# Mutating a nanobody against a Dabb family protein

The target is a Dabb family protein from Streptosporangium.

Target sequence: MLRHVVMFRWRDDATDERIDAFLGGLRELLAADPYVRAHTFGVNSGKDPDNYDFALVADFDSYDDYLAYEATPAHDAFVARYASHVVGQRTAVQHPFREPT

Starting nanobody, numbered sequentially along the chain: EVQLVESGGGTVQPGGSLRLSCEVSGTISRIRALGWDRQAPGKQRELVATISGGGATYYADSVKGRFAISRDKDKNTVYLEMNNLKPEDTAVYYCDVLYFDSGKGRADRSWGQGTQVTVSS

Backbone model:
């Protein structure tokens, strides 16, 4: 299995309204997506000043399924409508993992 | 490093048209989104239009139906065709890109210097 981890820092001009819209849009994207097996996301609640503002963890059966997820028209529209309004910085990793049997 | 060079700004009468261009150059491993923001005097910067890496577009409600964003992937150039311009469209227009910055090891957003658009009689 593959775990995709992504973190954002917001744009300096991102508003709470735009961030809330992004969170709602992401929830809808992931709920409808046929490739994502499990996910969790949230805004930073830590106090370290160099923390990022947001994290998503999404699990896939394979790296190919992760690539298919990124290539969907729905994901592309989500980037244009929501992510582009709030994302100032992005960092990510994809790593293999094994579920316990 | 990425450089953004904007052009096509100017002064037009209400109802007029302009075409903004932004040439994106430098060492880029991945462009995730390209767009146009604007800032009028004394106002906050606002997003005008975005085109994603896959070609999806988004427009602010205030410009929908009047503006069109497009991209030439071969030249890494983004365009904003602005039609039926109104006085409230007067602003400095900034090209922006969200791209992977190999020097920082993350995707960052970069902005151009801006081009002035003035709509007045």
């Amino acid at each position: 299995m593959l775990r995709h981890v992504v973190m954002f820092r917001w744009r300096d001009d991102a508003t709470d309204e735009r961030i809330d819209a992004f969170l709602g849009g992401l929830r809808e994207l992931l709920a409808a997506d046929p490739y994502v097996r499990a996910h969790t996301f949230g805004v930073n609640s830590g106090k370290d000043p160099d923390n990022y503002d947001f994290a998503l963890v999404a699990d896939f059966d394979s790296y190919d399924d992760y690539l298919a997820y990124e290539a969907t028209p729905a994901h592309d529209a989500f980037v244009a409508r929501y992510a582009s309004h709030v994302v100032g910085q992005r960092t990510a990793v994809q790593h293999p993992f094994r579920e316990p049997t | 490093e990425v450089q953004l060079v904007e052009s096509g700004g100017g002064t037009v009468q209400p109802g007029g048209s302009l075409r903004l261009s932004c040439e994106v150059s430098g060492t880029i491993s991945r462009i995730r989104a390209l767009g146009w923001d604007r800032q009028a005097p004394g106002k906050q910067r606002e997003l005008v239009a975005t085109i994603s890496g896959g070609g999806a577009t988004y427009y602010a409600d205030s410009v929908k139906g009047r503006f069109a964003i497009s991209r030439d992937k071969d030249k890494n150039t983004v365009y904003l065709e602005m039609n039926n311009l109104k006085p409230e469209d007067t602003a400095v227009y900034y090209c922006d890109v969200l791209y992977f910055d190999s020097g920082k090891g993350r995707a960052d957003r970069s902005w151009g210097q801006g081009t002035q658009v003035t709509v007045s009689s």

The structures and outcomes here all come from computed predictions, not from measurements.

## 1. Variant R106E

Does R106E, in the binder's CDR3, tend to improve or spoil binding?

Prediction: It tends to spoil it, so the starting design remains the reference, the best design so far and the parent of the next variant. R106 lies against target Q89 and hydrogen-bonds to it, whereas glutamate only grazes target R90 and T91. Although binder A56 and F100 gain packing, the shorter, acidic side chain seems a poorer match for this site.

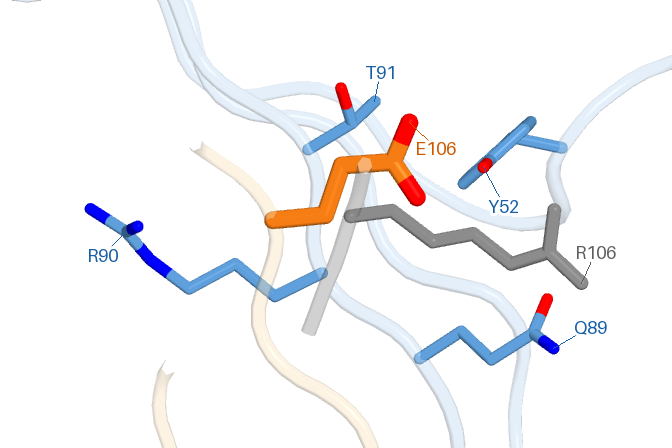
R106E beside target Q89, R90 and T91, with the old side chain gray, the new one orange and target residues blue. The close-ups each come from a single predicted structure, whose polar contacts are dashed; the discussion ignores those that don't recur across predictions.

## 2. Variant R32E

What does R32E, in CDR1, do to binding?

Prediction: It strengthens binding, and this variant becomes the reference. R32 presses a positive charge against target R90, while glutamate forms a salt bridge with it. Turning repulsion into attraction probably outweighs the losses elsewhere, which include the salt bridge from binder R30 to target E70.

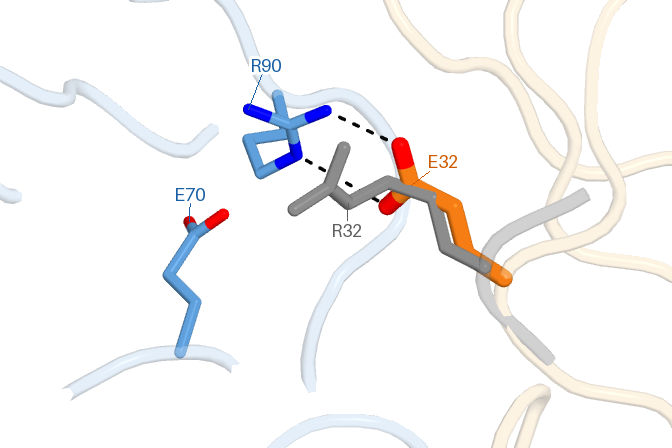
R32E with target E70 and R90.

## 3. Variant R109F

Would R109F, in CDR3, make a stronger or a weaker candidate?

Prediction: Stronger, it seems, and F109 joins E32 in the reference. R109 hydrogen-bonds to the backbone of target S84 and V87, but sits beside the like charge of target R11. Phenylalanine gives up those bonds while keeping the packing against target R11 and G88 and the backbone bond to G88. Relief of repulsion is a likely reason, perhaps helped by new contacts such as binder W111 against target D13.

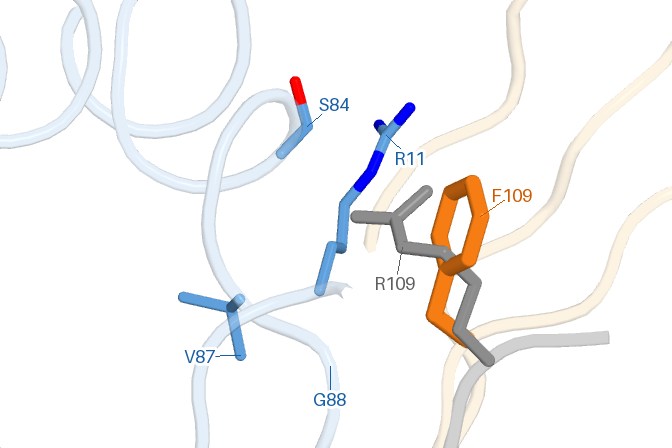
R109F with target R11, S84, V87 and G88.

## 4. Variant T57F and R106S

Do T57F in CDR2 and R106S in CDR3 together improve or spoil binding?

Prediction: They tend to spoil it, and neither is kept. Binder position 57 hardly reaches target A80 either way, and serine at 106 still rests on target T91. Binder D108 gains a hydrogen bond to target Q89, but E32 loses its salt bridge to target R90. Neither mutation can be blamed separately.

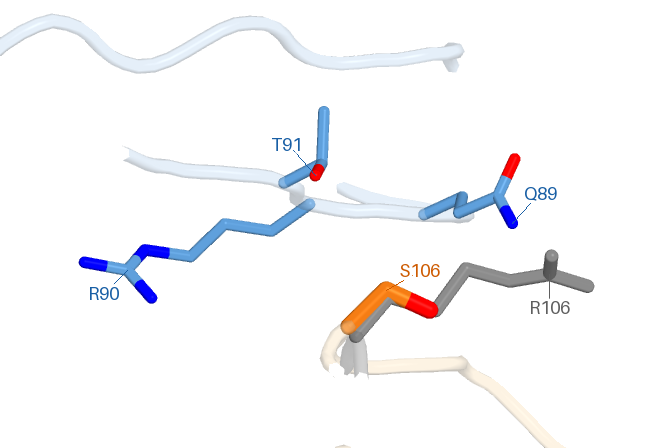
R106S with target Q89, R90 and T91.

## 5. Variant T50S

What does T50S, in CDR2, do to binding?

Prediction: Nothing notable; binding holds steady and the reference keeps T50. Threonine packs against target A80, while serine, a methyl group smaller, hydrogen-bonds to that residue's backbone. The exchange appears roughly even.

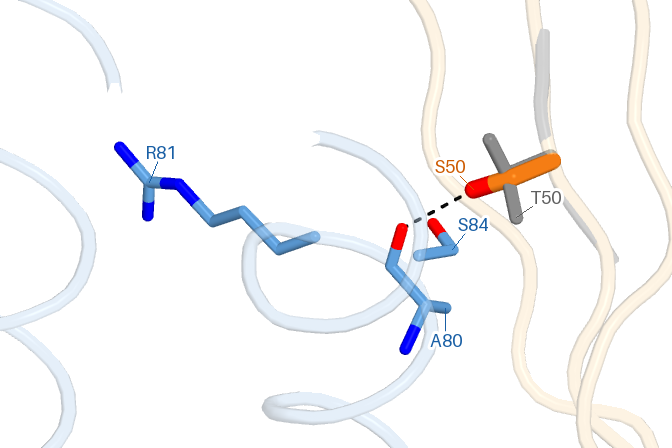
T50S with target A80, R81 and S84.

## 6. Variant S52D

Would S52D, in CDR2, give a stronger or a weaker binder?

Prediction: Far weaker, it seems, so S52 stays. Serine hydrogen-bonds to target D76 and nestles against target V79 and A80. With aspartate, the binder cannot be placed reliably. A negative charge beside an acidic residue and a nonpolar patch is a plausible cause.

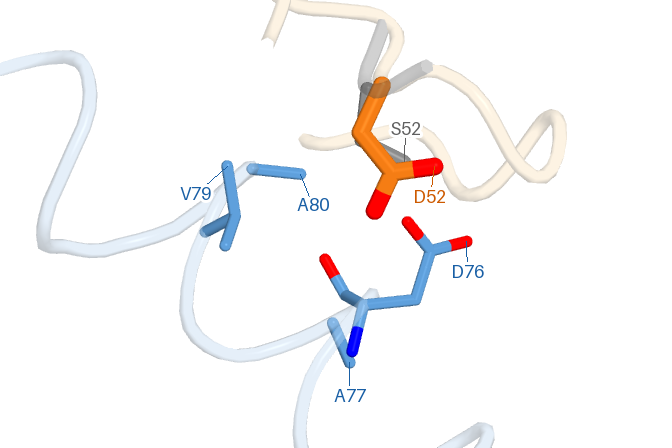
S52D laid onto the reference pose, with target D76, A77, V79 and A80.

## 7. Variant E32F and A56S

Do E32F in CDR1 and A56S in CDR2 tend to improve or spoil binding?

Prediction: They spoil it badly, and both are dropped. In the reference, E32 pairs with target R90, and A56 lies on target D76 and A77 with a backbone hydrogen bond to D76. The variant has no dependable pose. Phenylalanine cannot form the salt bridge, and serine adds polarity at a packed spot; either could contribute.

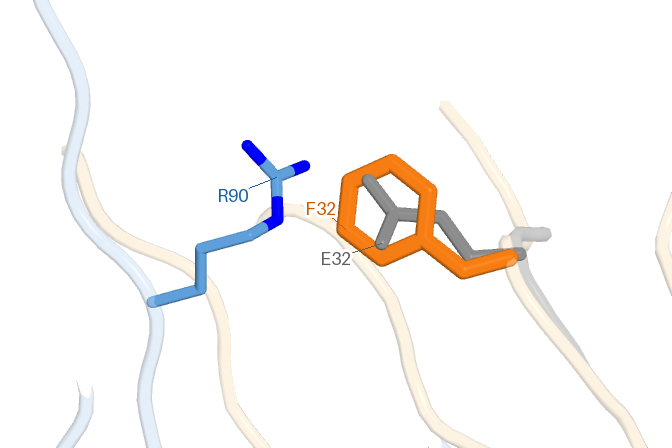
E32F laid onto the reference pose, with target R90.

## 8. Variant D108G

What does D108G, in CDR3, do to binding?

Prediction: It weakens binding greatly, and D108 is retained. The direct contacts explain little: aspartate only brushes target G88 and Q89, and glycine brushes G88. However, binder E32 loses its bridge to target R90, and binder R106 comes off target T91. Glycine's flexibility may loosen the loop.

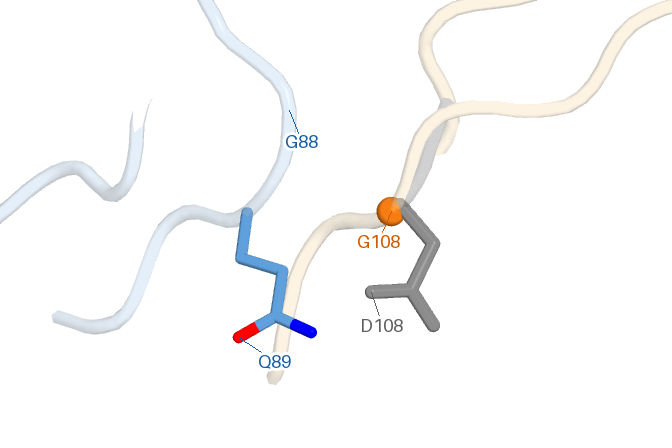
D108G with target G88 and Q89.

## 9. Variant S52D and Y58R

Would S52D with Y58R, both in CDR2, make a stronger or a weaker candidate?

Prediction: Much weaker, and the reference stands. S52 and Y58 normally meet the target helix at D76, V79, A80 and R81. The variant adopts a different pose, where D52 has no consistent partner and R58 lies against target D13. S52D is already damaging alone, so the share due to Y58R is unclear.

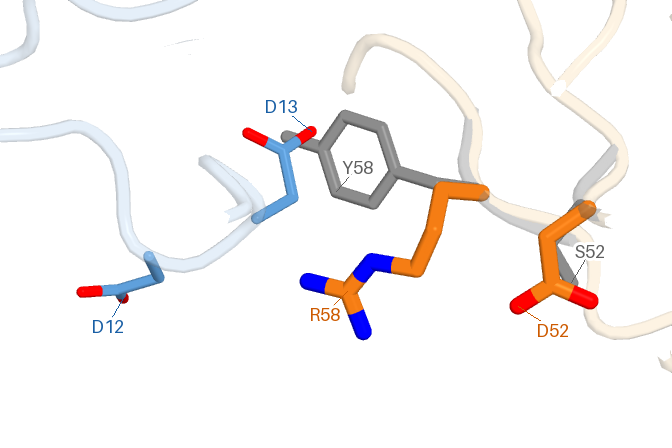
Y58R and S52D with target D12 and D13, the reference binder laid onto the variant's pose.

## 10. Variant L98K

Does L98K, in CDR3, tend to improve or spoil binding?

Prediction: It spoils it severely, so leucine stays. Both side chains pack against target V87, but lysine brings a positive charge close to target R90. Repulsion and the cost of a charge at a hydrophobic contact probably outweigh a new hydrogen bond from binder Y58 to target R81.

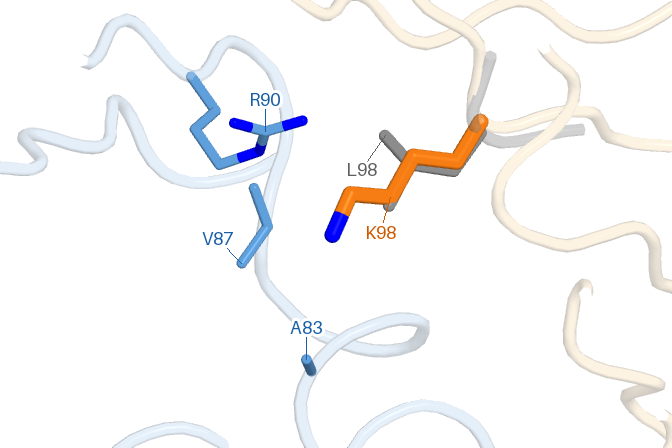
L98K with target A83, V87 and R90.

## 11. Variant F109Y

What does F109Y, in CDR3, do to binding?

Prediction: Nothing notable, and F109 remains. Tyrosine preserves the packing against target R11 and G88 and the backbone bond to G88. It adds a hydrogen bond to R11, while binder R45 loses its backbone bond to target R18. Either uncharged aromatic ring seems to suit the site.

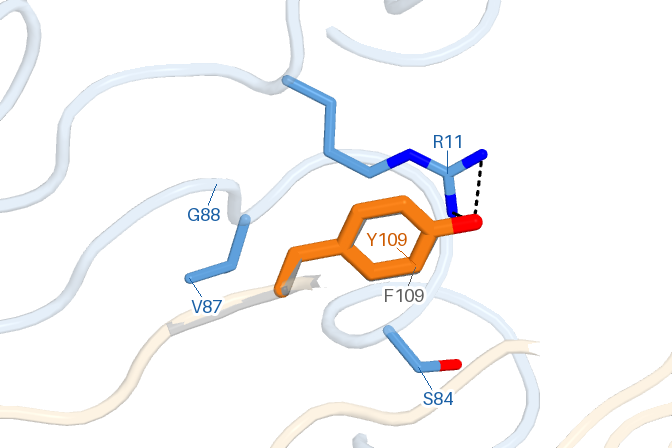
F109Y with target R11, S84, V87 and G88.

## 12. Variant G53N and Y58G

Would G53N with Y58G, both in CDR2, give a stronger or a weaker binder?

Prediction: Far weaker, it seems, and neither is carried forward. G53 scarcely meets target D76, whereas Y58 covers target A80 and R81. The variant finds no convincing placement. Losing the ring's packing is a reasonable suspect, but its effect is not separated from that of G53N.

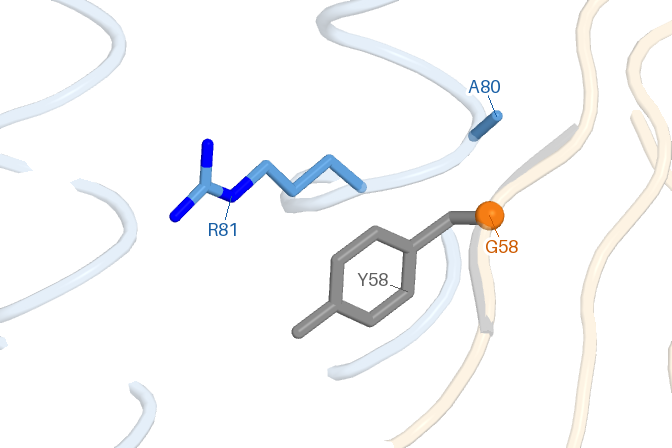
Y58G laid onto the reference pose, with target A80 and R81.

## 13. Variant G54Y and A107Q

Do G54Y in CDR2 and A107Q in CDR3 improve or spoil binding?

Prediction: They spoil it badly, leaving the reference unchanged. Tyrosine replaces the backbone hydrogen bond from G54 to target D76 with packing. Glutamine keeps alanine's backbone bond and packing with target R90, yet the binder's E32 bridge to R90 disappears, as does some packing by binder S52 and R106. Extra bulk at either site may disturb the fit.

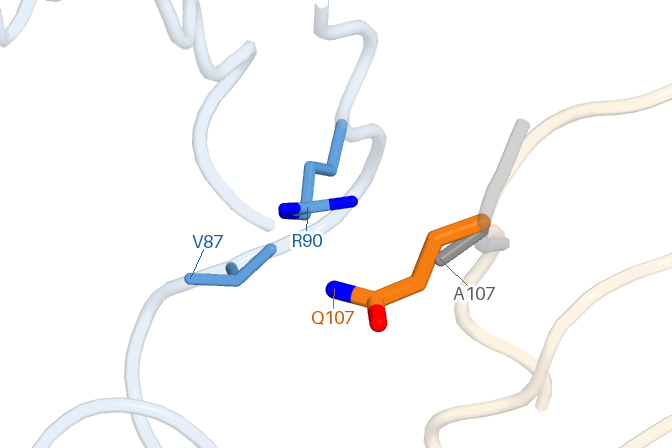
A107Q with target V87 and R90.

## 14. Variant S52A and G53S

What do S52A and G53S, neighbors in CDR2, do to binding?

Prediction: They strengthen binding, and both enter the reference. Alanine gives up serine's hydrogen bond to target D76 and packs against D76 as well as target V79 and A80. S53, like glycine, only skims D76. A small nonpolar group may suit the helix surface, or replacing glycine may steady the loop; the credit belongs to the pair.

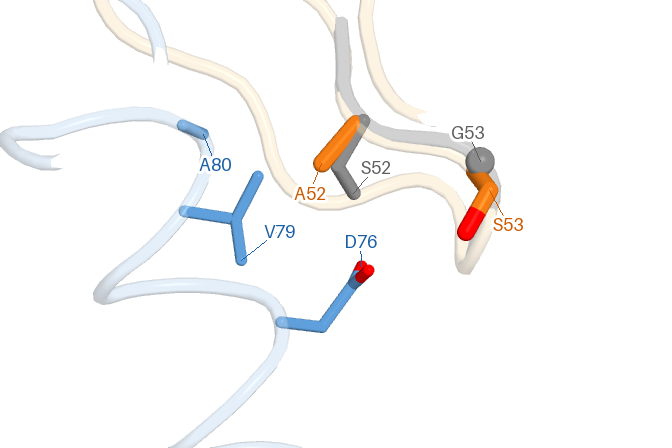
S52A and G53S with target D76, V79 and A80.

## 15. Variant S53R

Would S53R, in CDR2, make a stronger or a weaker candidate?

Prediction: Neither; it seems equivalent, and S53 stays. Despite its complementary charge, arginine hardly engages target D76, just like serine. Elsewhere, binder R106 leaves target T91, and target R90 loses both its bridge to binder E32 and its closeness to the like-charged binder R30. These charge effects may partly cancel.

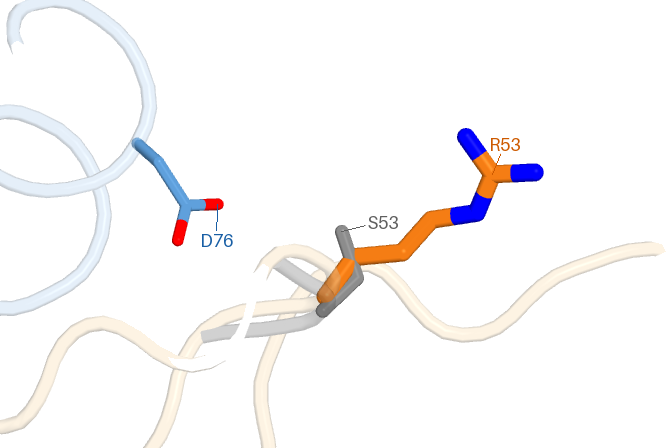
S53R with target D76.

## 16. Variant K104L

Does K104L, in CDR3, tend to improve or spoil binding?

Prediction: It seems to do neither, and is not adopted. Neither lysine nor leucine makes a lasting contact with the target, which probably explains the tolerance. Binder R106 gains packing against target Q89 without evident benefit.

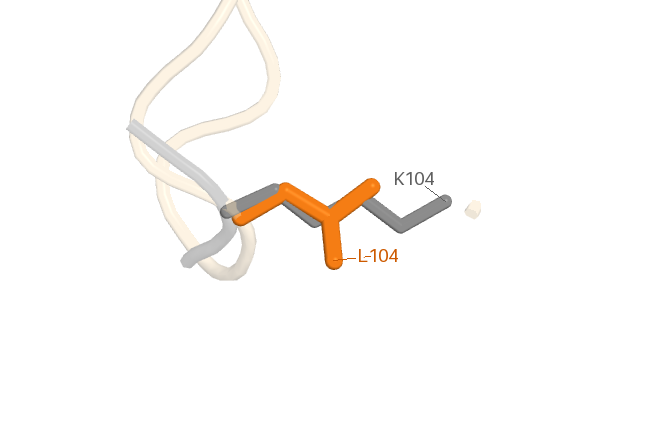
K104L, with no target residue near enough to be drawn.

## 17. Variant E32D and T50H

What do E32D in CDR1 and T50H in CDR2 do to binding?

Prediction: They weaken it sharply, and both are discarded. In the reference, E32 bridges to target R90, while T50 rests on target A80 and hydrogen-bonds to target H85. The variant's pose is too uncertain to read. Aspartate may be too short or histidine too bulky, and the pairing cannot tell us which.

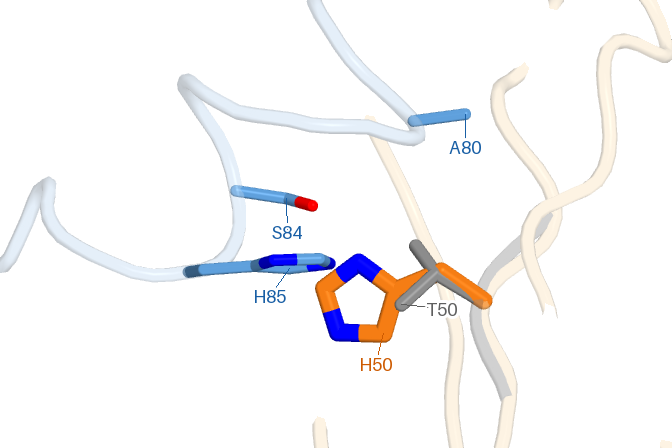
T50H laid onto the reference pose, with target A80, S84 and H85.

## 18. Variant A52L

Would A52L, in CDR2, give a stronger or a weaker binder?

Prediction: Much weaker, it seems, so A52 remains. Alanine fits against target D76, V79 and A80, but with leucine no trustworthy complex emerges. Since serine and alanine are accommodated while aspartate and leucine are not, space here is probably tight.

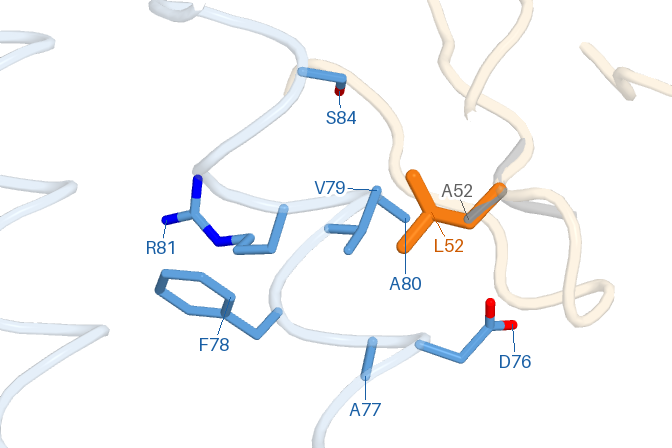
A52L laid onto the reference pose, with target residues including D76, V79 and A80.

## 19. Variant L98V and F100V

Do L98V and F100V, both in CDR3, improve or spoil binding?

Prediction: They seem to do neither, and the reference is kept. Packing by binder position 98 moves from target V87 to S84, while position 100 stays at the fringe of target R90. Smaller hydrophobic side chains appear acceptable, at least together.

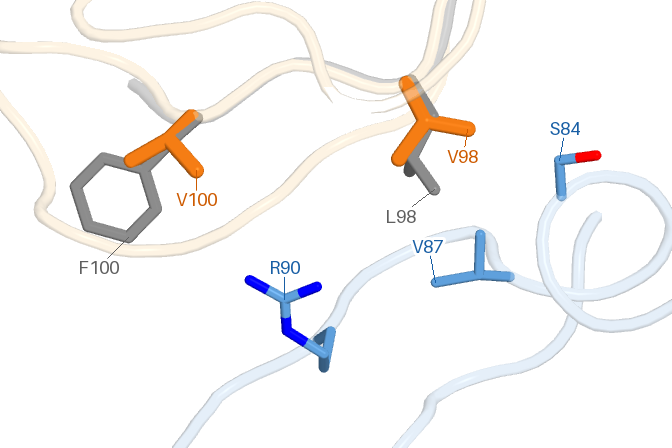
L98V and F100V with target S84, V87 and R90.

## The resulting design

The best design overall is variant 14, which carries R32E, S52A, G53S and R109F. It is predicted to bind far better than the starting nanobody, and its interface is modelled with confidence.

Final sequence: EVQLVESGGGTVQPGGSLRLSCEVSGTISRIEALGWDRQAPGKQRELVATIASGGATYYADSVKGRFAISRDKDKNTVYLEMNNLKPEDTAVYYCDVLYFDSGKGRADFSWGQGTQVTVSS

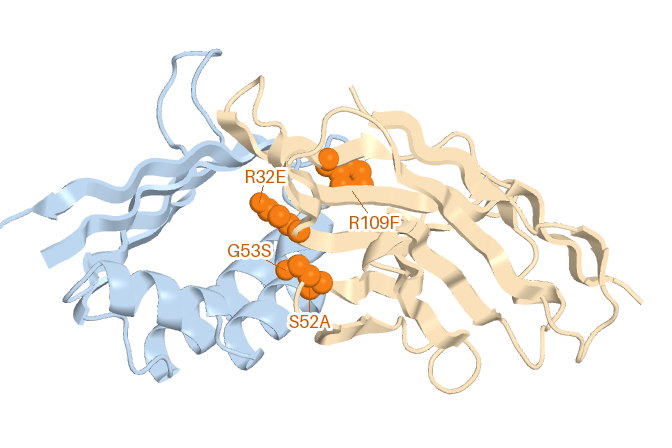
The whole final complex, with the target pale blue, the binder pale orange and the side chains that differ from the start as orange spheres.

## What this target wants from a binder

Around target R11 and R90, the predictions favor removing nearby positive charge. They prefer glutamate at binder position 32, facing R90, and phenylalanine or tyrosine at 109, against R11, which also forms a salt bridge with binder framework residue D37. Binder position 98 does better with a hydrophobic side chain than with lysine. The backbones of binder A107 and F109 pair with the target strand at R90 and G88, and nearby the predictions favor keeping binder R106 over glutamate and D108 over glycine.

Along the target helix from D76 to H85, the predictions favor a compact CDR2: threonine or serine at 50, and a very small residue at 52, best as alanine paired with S53. Binder G54, G55 and A56 offer backbone hydrogen bonds to target D76, and Y58 lays its ring on the helix. These look worth preserving, although 54, 56 and 58 are only mutated in pairs and 55 is untested.

The clearest things to avoid, by these predictions, are acid or bulk at binder position 52, positive charge at 32, 98 or 109, and glycine at 108.